Engineer: The target is cerato-platanin from Polyporaceae, possibly just one domain of it, and the binder is a 72-residue minibinder.

Target sequence: MPIHTVSRVLLAAGFTATALSAASQAGFAGGGHGPVVISRNISVSYDPVYDNGATPLSKVACSGGSNGLMAKGYTDFASIPTFPYIGSADIVEGYNSTRCGECWELKYEAPTVKDVIYLIVVDAAEKGWTISTPAMNDLTYGEGEELGRVNAVARLMPQSYCGM

Starting design: DELEEAVRKFREALGDEVSEDDYRKVGQILADNLDSDDVDKVDRAEGKYLDAEQMNKIEPIILEFFERYHNQ

Here is the predicted structure of the unmutated complex.
Amino acid sequence: MPIHTVSRVLLAAGFTATALSAASQAGFAGGGHGPVVISRNISVSYDPVYDNGATPLSKVACSGGSNGLMAKGYTDFASIPTFPYIGSADIVEGYNSTRCGECWELKYEAPTVKDVIYLIVVDAAEKGWTISTPAMNDLTYGEGEELGRVNAVARLMPQSYCGM
Amino acid sequence: DELEEAVRKFREALGDEVSEDDYRKVGQILADNLDSDDVDKVDRAEGKYLDAEQMNKIEPIILEFFERYHNQ
């Protein structure tokens, strides 16, 4: 896929992404050399803990260790290219997870919402995903903040989609 | 004894943040895996008992043990 104009900062709620049709349902093909494209049904909530760009990465699971984001030169939430589109994911099992820093496309499955967001996972979660308030509002066109939790489809993307 | 040294150094770094049972668990994980060259495995296993700030405090200690064991 060519370079997306939306990879950095994601400044506006009206950010438009092309809907991805058949690929989201393809499942694992068994290749050994590229990222596996996975469509995952997830539960997504929000927590203002991810809203503050000055929060040091040392507060989250994807911080130290060779797979952590600090090893890649990042320091705080604002230094992450997709901030405020960051969050915790239950695919991150804990500190130094190999899943740290992965780029995911999130799509809220509602009739009136067609856009996606691109998000970098920075933290572990036990069950479900939790994202920043701005990310939740952009994902859901404002509906998710009142609902508290929504269902979405997450798709693993090449890191370049998130500016990494 | 590498277990006892690890527990002592972790306790020095984390103090009352961690229970004695958890000190022994994380110390044992390190001691049991020093002969590997897989720091990431230790980090992930110990991270099941410790939060990220605690792990960041003990990571230099873990690296020191691996470095010493493999340079002897």
């Amino acid at each position: 896929m060519p370079i997306h104009t939306v990879s950095r900062v994601l400044l506006a709620a009206g950010f438009t992404a092309t809907a991805l049709s058949a690929a989201s349902q393809a499942g694992f093909a068994g290749g050994g050399h590229g990222p596996v494209v996975i469509s995952r049904n997830i539960s997504v909530s929000y927590d203002p803990v991810y809203d503050n760009g000055a929060t040091p990465l040392s507060k989250v699971a994807c911080s130290g260790g060779s797979n952590g984001l600090m090893a890649k030169g990042y320091t705080d939430f604002a230094s992450i290219p997709t901030f405020p589109y960051i969050g915790s994911a239950d695919i991150v099992e804990g500190y130094n997870s190999t899943r740290c820093g992965e780029c995911w496309e999130l799509k809220y499955e509602a009739p009136t919402v067609k856009d996606v967001i691109y998000l970098i996972v920075v933290d572990a979660a036990e069950k479900g995903w939790t994202i920043s308030t701005p990310a939740m509002n952009d994902l859901t066109y404002g509906e998710g903040e009142e609902l508290g939790r929504v269902n979405a489809v997450a798709r693993l993307m090449p890191q370049s989609y998130c500016g990494m | 004894d590498e277990l006892e040294e690890a527990v002592r150094k972790f306790r020095e770094a984390l103090g009352d943040e961690v229970s004695e049972d958890d000190y022994r668990k994380v110390g044992q994980i390190l001691a049991d895996n020093l002969d590997s060259d897989d720091v990431d495995k230790v980090d992930r296993a110990e991270g099941k008992y410790l939060d990220a700030e605690q792990m960041n405090k003990i990571e230099p200690i873990i690296l020191e043990f691996f470095e010493r064991y493999h340079n002897q």

How does the binder sit?

Analyst: Every structure and binding outcome here is a computed prediction, not a measurement. The binder lays helices 3 and 4 against a site made mostly of loops. From helix 3, D40 hydrogen-bonds to target S66 and N96, while D43 hydrogen-bonds to N96 and rests against both it and Y95.

From helix 4, A52 touches target V60, E53 forms a salt bridge with K59, and M55 leans on Y95. Binder N56 also lies against Y95 and hydrogen-bonds to it, to S63 and to the backbone of S58 and G64. The best design at any point is our reference, beginning with this one.

Engineer: Is binding preserved with the substitution R44->Q?

Analyst: It is predicted to be preserved and improved. On helix 3, the arginine only grazes target E93 and Y95. The shorter, neutral glutamine settles against target N96 and hydrogen-bonds to its backbone, so its reach probably suits this loop better. The variant becomes the reference.

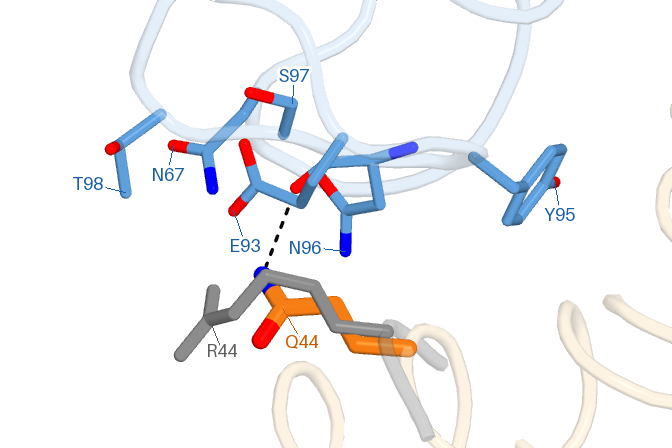
Binder R44->Q near target E93, Y95 and N96, with the old side chain in gray, the new one in orange and target residues in blue. In every panel, a dashed line is a polar contact in that particular model; some don't hold up in repeat predictions, and the text doesn't count them.

Engineer: Is N56->Y good or bad news for binding?

Analyst: Bad news: predicted binding suffers badly, and no reliable pose emerges. The small amide of this helix 4 asparagine can both donate and accept hydrogen bonds, linking target S58, S63, G64 and Y95. A bulky tyrosine probably can neither fit that space nor reproduce the network. N56 stays.

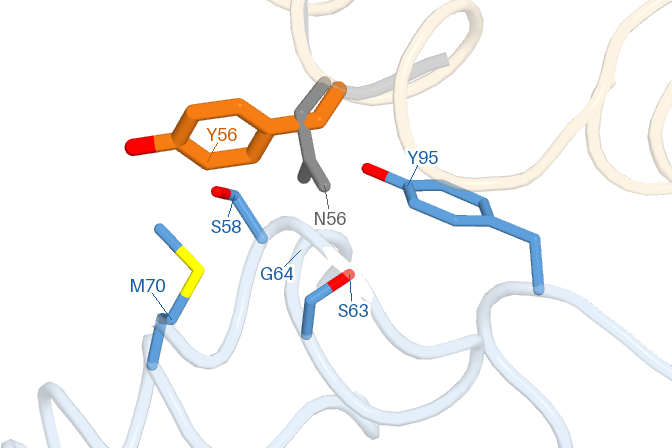
N56->Y overlaid on the earlier design's pose, near target S58, S63, G64 and Y95.

Engineer: Does A52->F gain or lose affinity relative to the reference?

Analyst: It gains predicted affinity. Alanine reaches only target V60, whereas phenylalanine spans V60, A61 and Y95, plausibly covering nonpolar surface that a methyl group leaves open. Elsewhere, binder D40 adds a hydrogen bond to target N67 and E53 comes against S58, though Q44 stops resting on N96. F52 is carried forward.

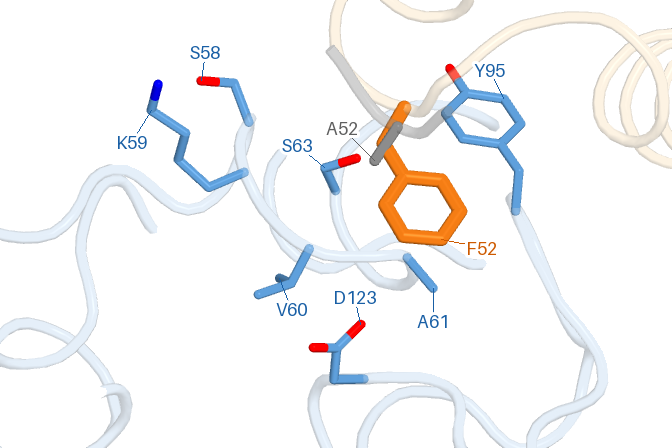
A52->F beside target V60, A61 and Y95.

Engineer: Does D40->I + M55->H match, exceed or fall short of the reference?

Analyst: It falls far short in the prediction, with no trustworthy placement on the target. Isoleucine cannot make D40's hydrogen bonds to target S66, N67 and N96. Histidine is also more polar and less pliable than the methionine lying on target Y95. Either substitution could be responsible, and neither is kept.

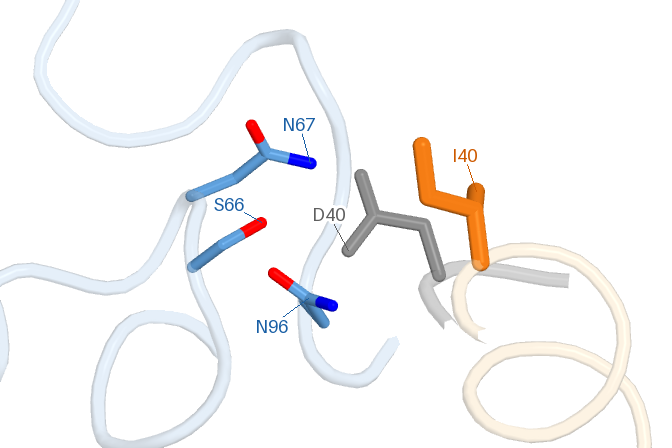
D40->I superimposed on the earlier pose, with target S66, N67 and N96.

Engineer: What happens to binding when the binder carries R8->G?

Analyst: It probably deteriorates sharply, and the complex can't be modelled with confidence. Binder R8 is on helix 1 and has no stable contact with the target, so the interface offers no explanation. Glycine tends to destabilize helices and may loosen the fold. The reference stands.

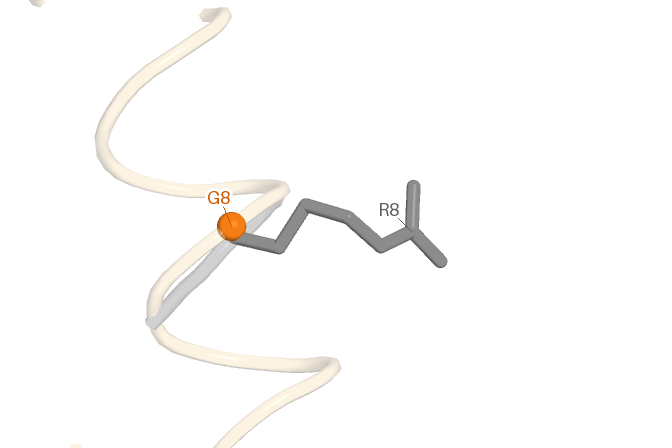
R8->G placed on the earlier pose, with no target residue near enough to draw.

Engineer: Does binding survive F52->M + E53->M?

Analyst: No, it is predicted to drop steeply, leaving no dependable pose. A flexible chain replaces the ring lying on target V60, A61 and Y95. Next door, the binder gives up the charge that pairs with target K59, along with the glutamate's fit against K59 and S58. This round can't separate the two effects, and both substitutions are dropped.

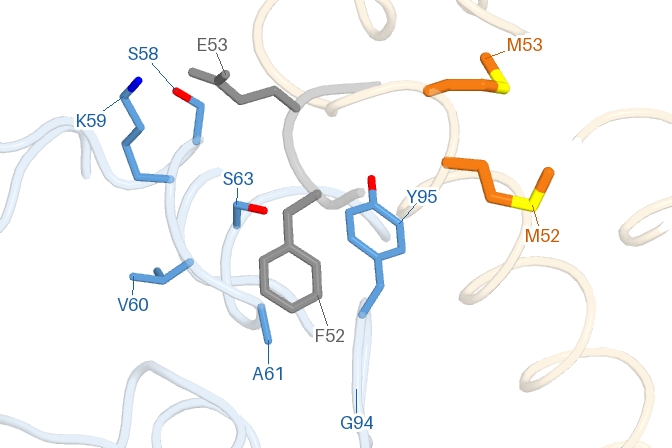
F52->M + E53->M overlaid on the earlier pose, near target S58, K59, V60, A61 and Y95.

Engineer: What's the news on E2->L + Y49->V?

Analyst: Good news: predicted binding rises a great deal. Neither position 2 on helix 1 nor position 49 on helix 3 holds a contact with the target, before or after. Binder Q44 rests on target N96 again and N56 regains a hydrogen bond to the S58 backbone, while E53 no longer lies against S58.

Those small shifts hardly explain so large a gain. The binder's own helices may fit together better, but that is an inference, and neither substitution can be credited alone. Both enter the reference.

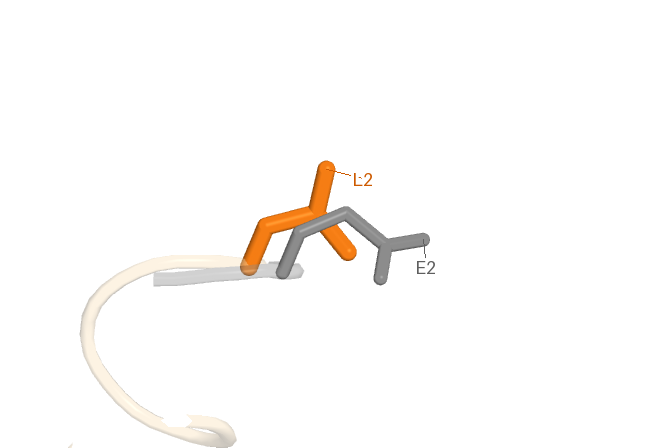
E2->L, with no target residue close enough to show.

Engineer: Is affinity gained or lost with R68->K?

Analyst: Much of the predicted affinity is lost. The substitution keeps the positive charge on helix 4, and neither side chain engages the target consistently, yet the binder adopts a different pose. The contacts don't reveal why. R68 is retained.

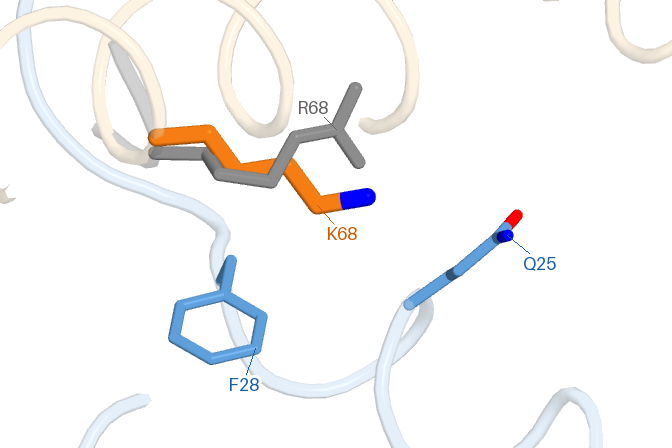
R68->K with the old binder laid onto the new pose, near target Q25 and F28.

Engineer: Where does F66->D stand against the reference?

Analyst: Far short of it, as computed. Position 66 on helix 4 has no lasting target contact in either form, but binder N56 stops lying against target Y95. Replacing a large hydrophobic ring with a short, charged group may disturb the binder's core and the helix that presents N56. F66 stays.

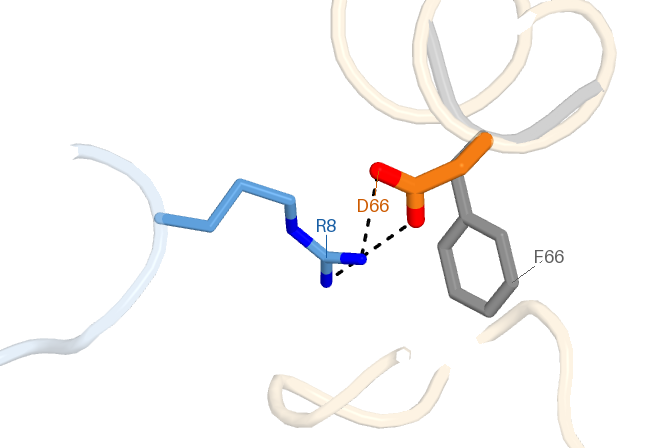
F66->D with the old binder superimposed on the new pose, near the target's R8.

Engineer: What does D43->E do to binding?

Analyst: Predicted binding stays about level. Glutamate keeps the hydrogen bond to target N96 and the contact with Y95, though it no longer nestles against N96, and binder D40 loses its bond to target N67. The longer acid seems to do the essential job. With no clear gain, the reference keeps D43.

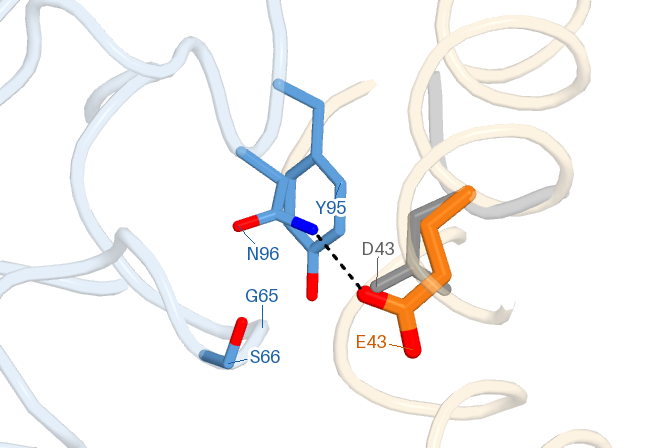
D43->E beside target Y95 and N96.

Engineer: Is binding preserved with D43->E + F66->D?

Analyst: No, it's predicted to be reduced. E43 again touches target Y95 and hydrogen-bonds to N96, binder D40 again lets go of N67, and D66 stays out of steady contact. Given the single substitutions, F66->D is the likely cause. The drop is milder than with F66->D alone, for no reason the contacts establish. The pair is set aside.

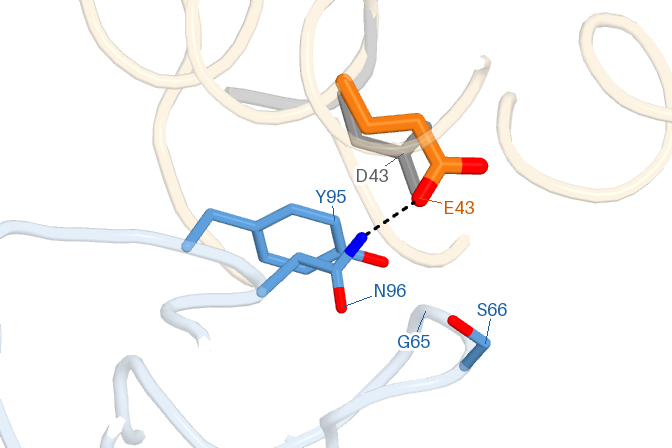
D43->E in the paired variant, near target G65, S66, Y95 and N96.

Engineer: Is A45->K good or bad news?

Analyst: Bad news: expected binding falls heavily, and the binder finds no convincing pose. A45 sits on helix 3 next to Q44 but makes no regular contact with the target. A long, charged lysine might crowd the binder's own helices, though the contacts can't confirm that. Alanine remains.

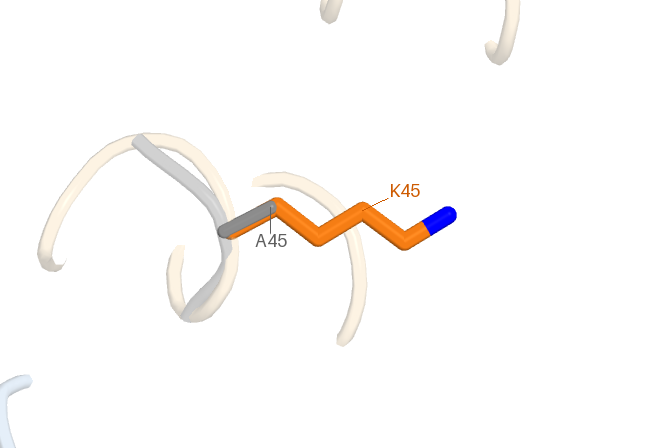
A45->K placed on the earlier pose, with no target residue within drawing range.

Engineer: Does D43->Q + Q44->N gain or lose affinity?

Analyst: It loses a lot of predicted affinity, and its placement is uncertain. Both original residues hydrogen-bond to target N96 and lie against it. Glutamate is tolerated at 43, so extra length alone is an unlikely culprit. The missing negative charge could matter, or asparagine at 44 may be too short to reach the N96 backbone. Neither is tested alone, and neither is kept.

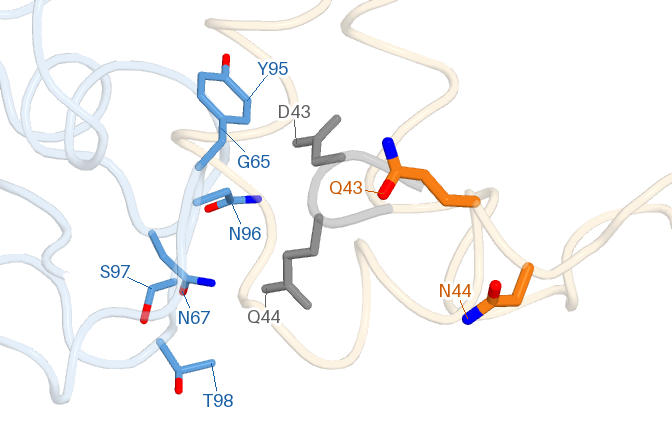
D43->Q + Q44->N overlaid on the earlier pose, near target Y95, N96 and S97.

Engineer: Does E4->R retain, exceed or fall short of the reference's binding?

Analyst: It roughly retains it in the prediction. Neither side chain at this helix 1 position holds on to the target. Tolerance of a charge reversal suggests a spot facing solvent. The reference keeps E4.

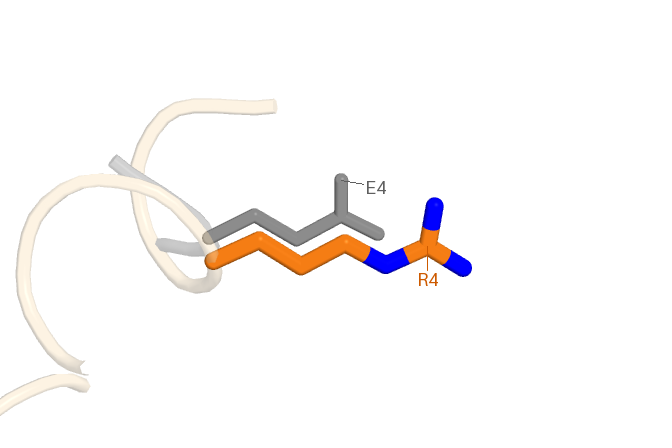
E4->R, with no target residue near enough to appear.

Engineer: What happens with Y69->K?

Analyst: Modelled binding deteriorates. Position 69, toward the end of helix 4, has no persistent target contact with either residue, so the cause isn't visible at the interface. The ring may help hold the binder together in a way lysine can't. Y69 stays.

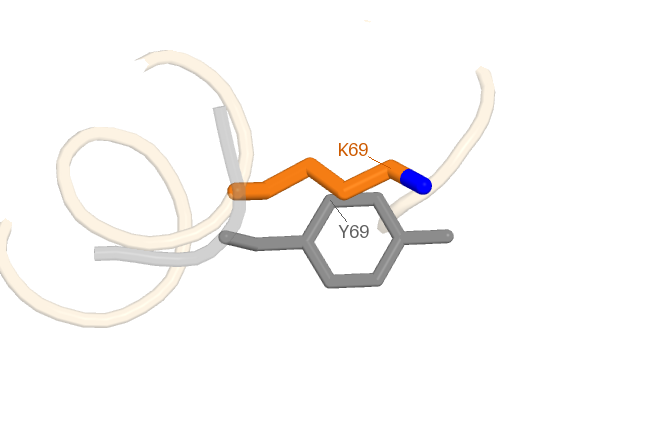
Y69->K, with no target residue close enough to draw.

Engineer: Is binding preserved with F52->L?

Analyst: No, it's predicted to be greatly reduced, with no credible pose. Leucine is hydrophobic too, but it is branched where phenylalanine offers a flat face to target V60, A61 and Y95. Since the smaller alanine supports a pose in earlier designs, shape probably matters more than size or greasiness alone. F52 is kept.

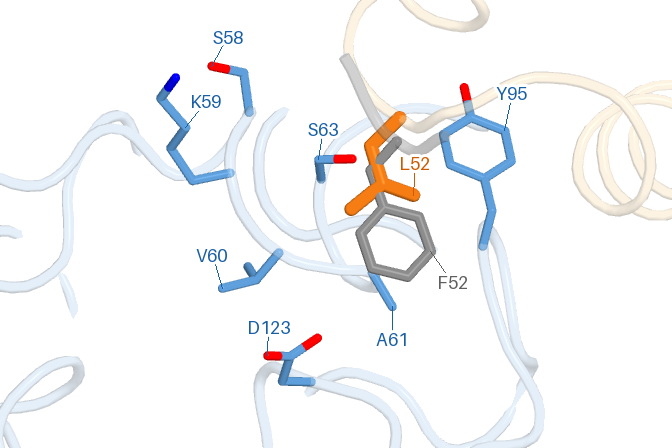
F52->L beside target V60, A61 and Y95.

Engineer: Which design comes out best overall?

Analyst: The one carrying E2->L + R44->Q + Y49->V + A52->F. It is predicted to bind far better than the start, with a confidently modelled interface.

Final design: DLLEEAVRKFREALGDEVSEDDYRKVGQILADNLDSDDVDKVDQAEGKVLDFEQMNKIEPIILEFFERYHNQ

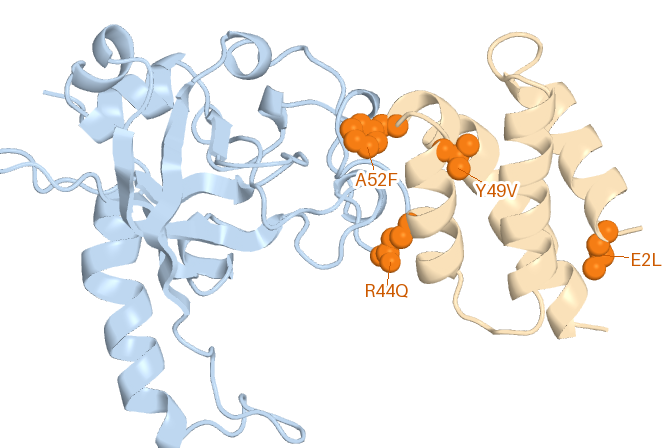
The whole final complex, with the target in pale blue, the binder in pale orange and side chains that differ from the start as orange spheres.

Engineer: So what does this target want from a binder?

Analyst: The predictions favor polar side chains from helix 3 around target N96. That means aspartate at 40, which also reaches S66 and N67, aspartate or glutamate at 43, and glutamine at 44. Binder K48 also hydrogen-bonds to the target's E93 backbone, though its importance is untested.

On helix 4, they favor phenylalanine at 52 over target V60, A61 and Y95, and a compact asparagine at 56 for the hydrogen-bond network. Binder E53 pairs with target K59 and M55 lies on Y95, but the case for those two, as for D40, rests on paired substitutions.

Away from the interface, the predictions favor L2 and V49 together and tolerate either charge at 4. They argue against tyrosine at 56, leucine at 52, glycine at 8, aspartate at 66 and lysine at 45, 68 or 69. A position without target contacts is not necessarily free to change.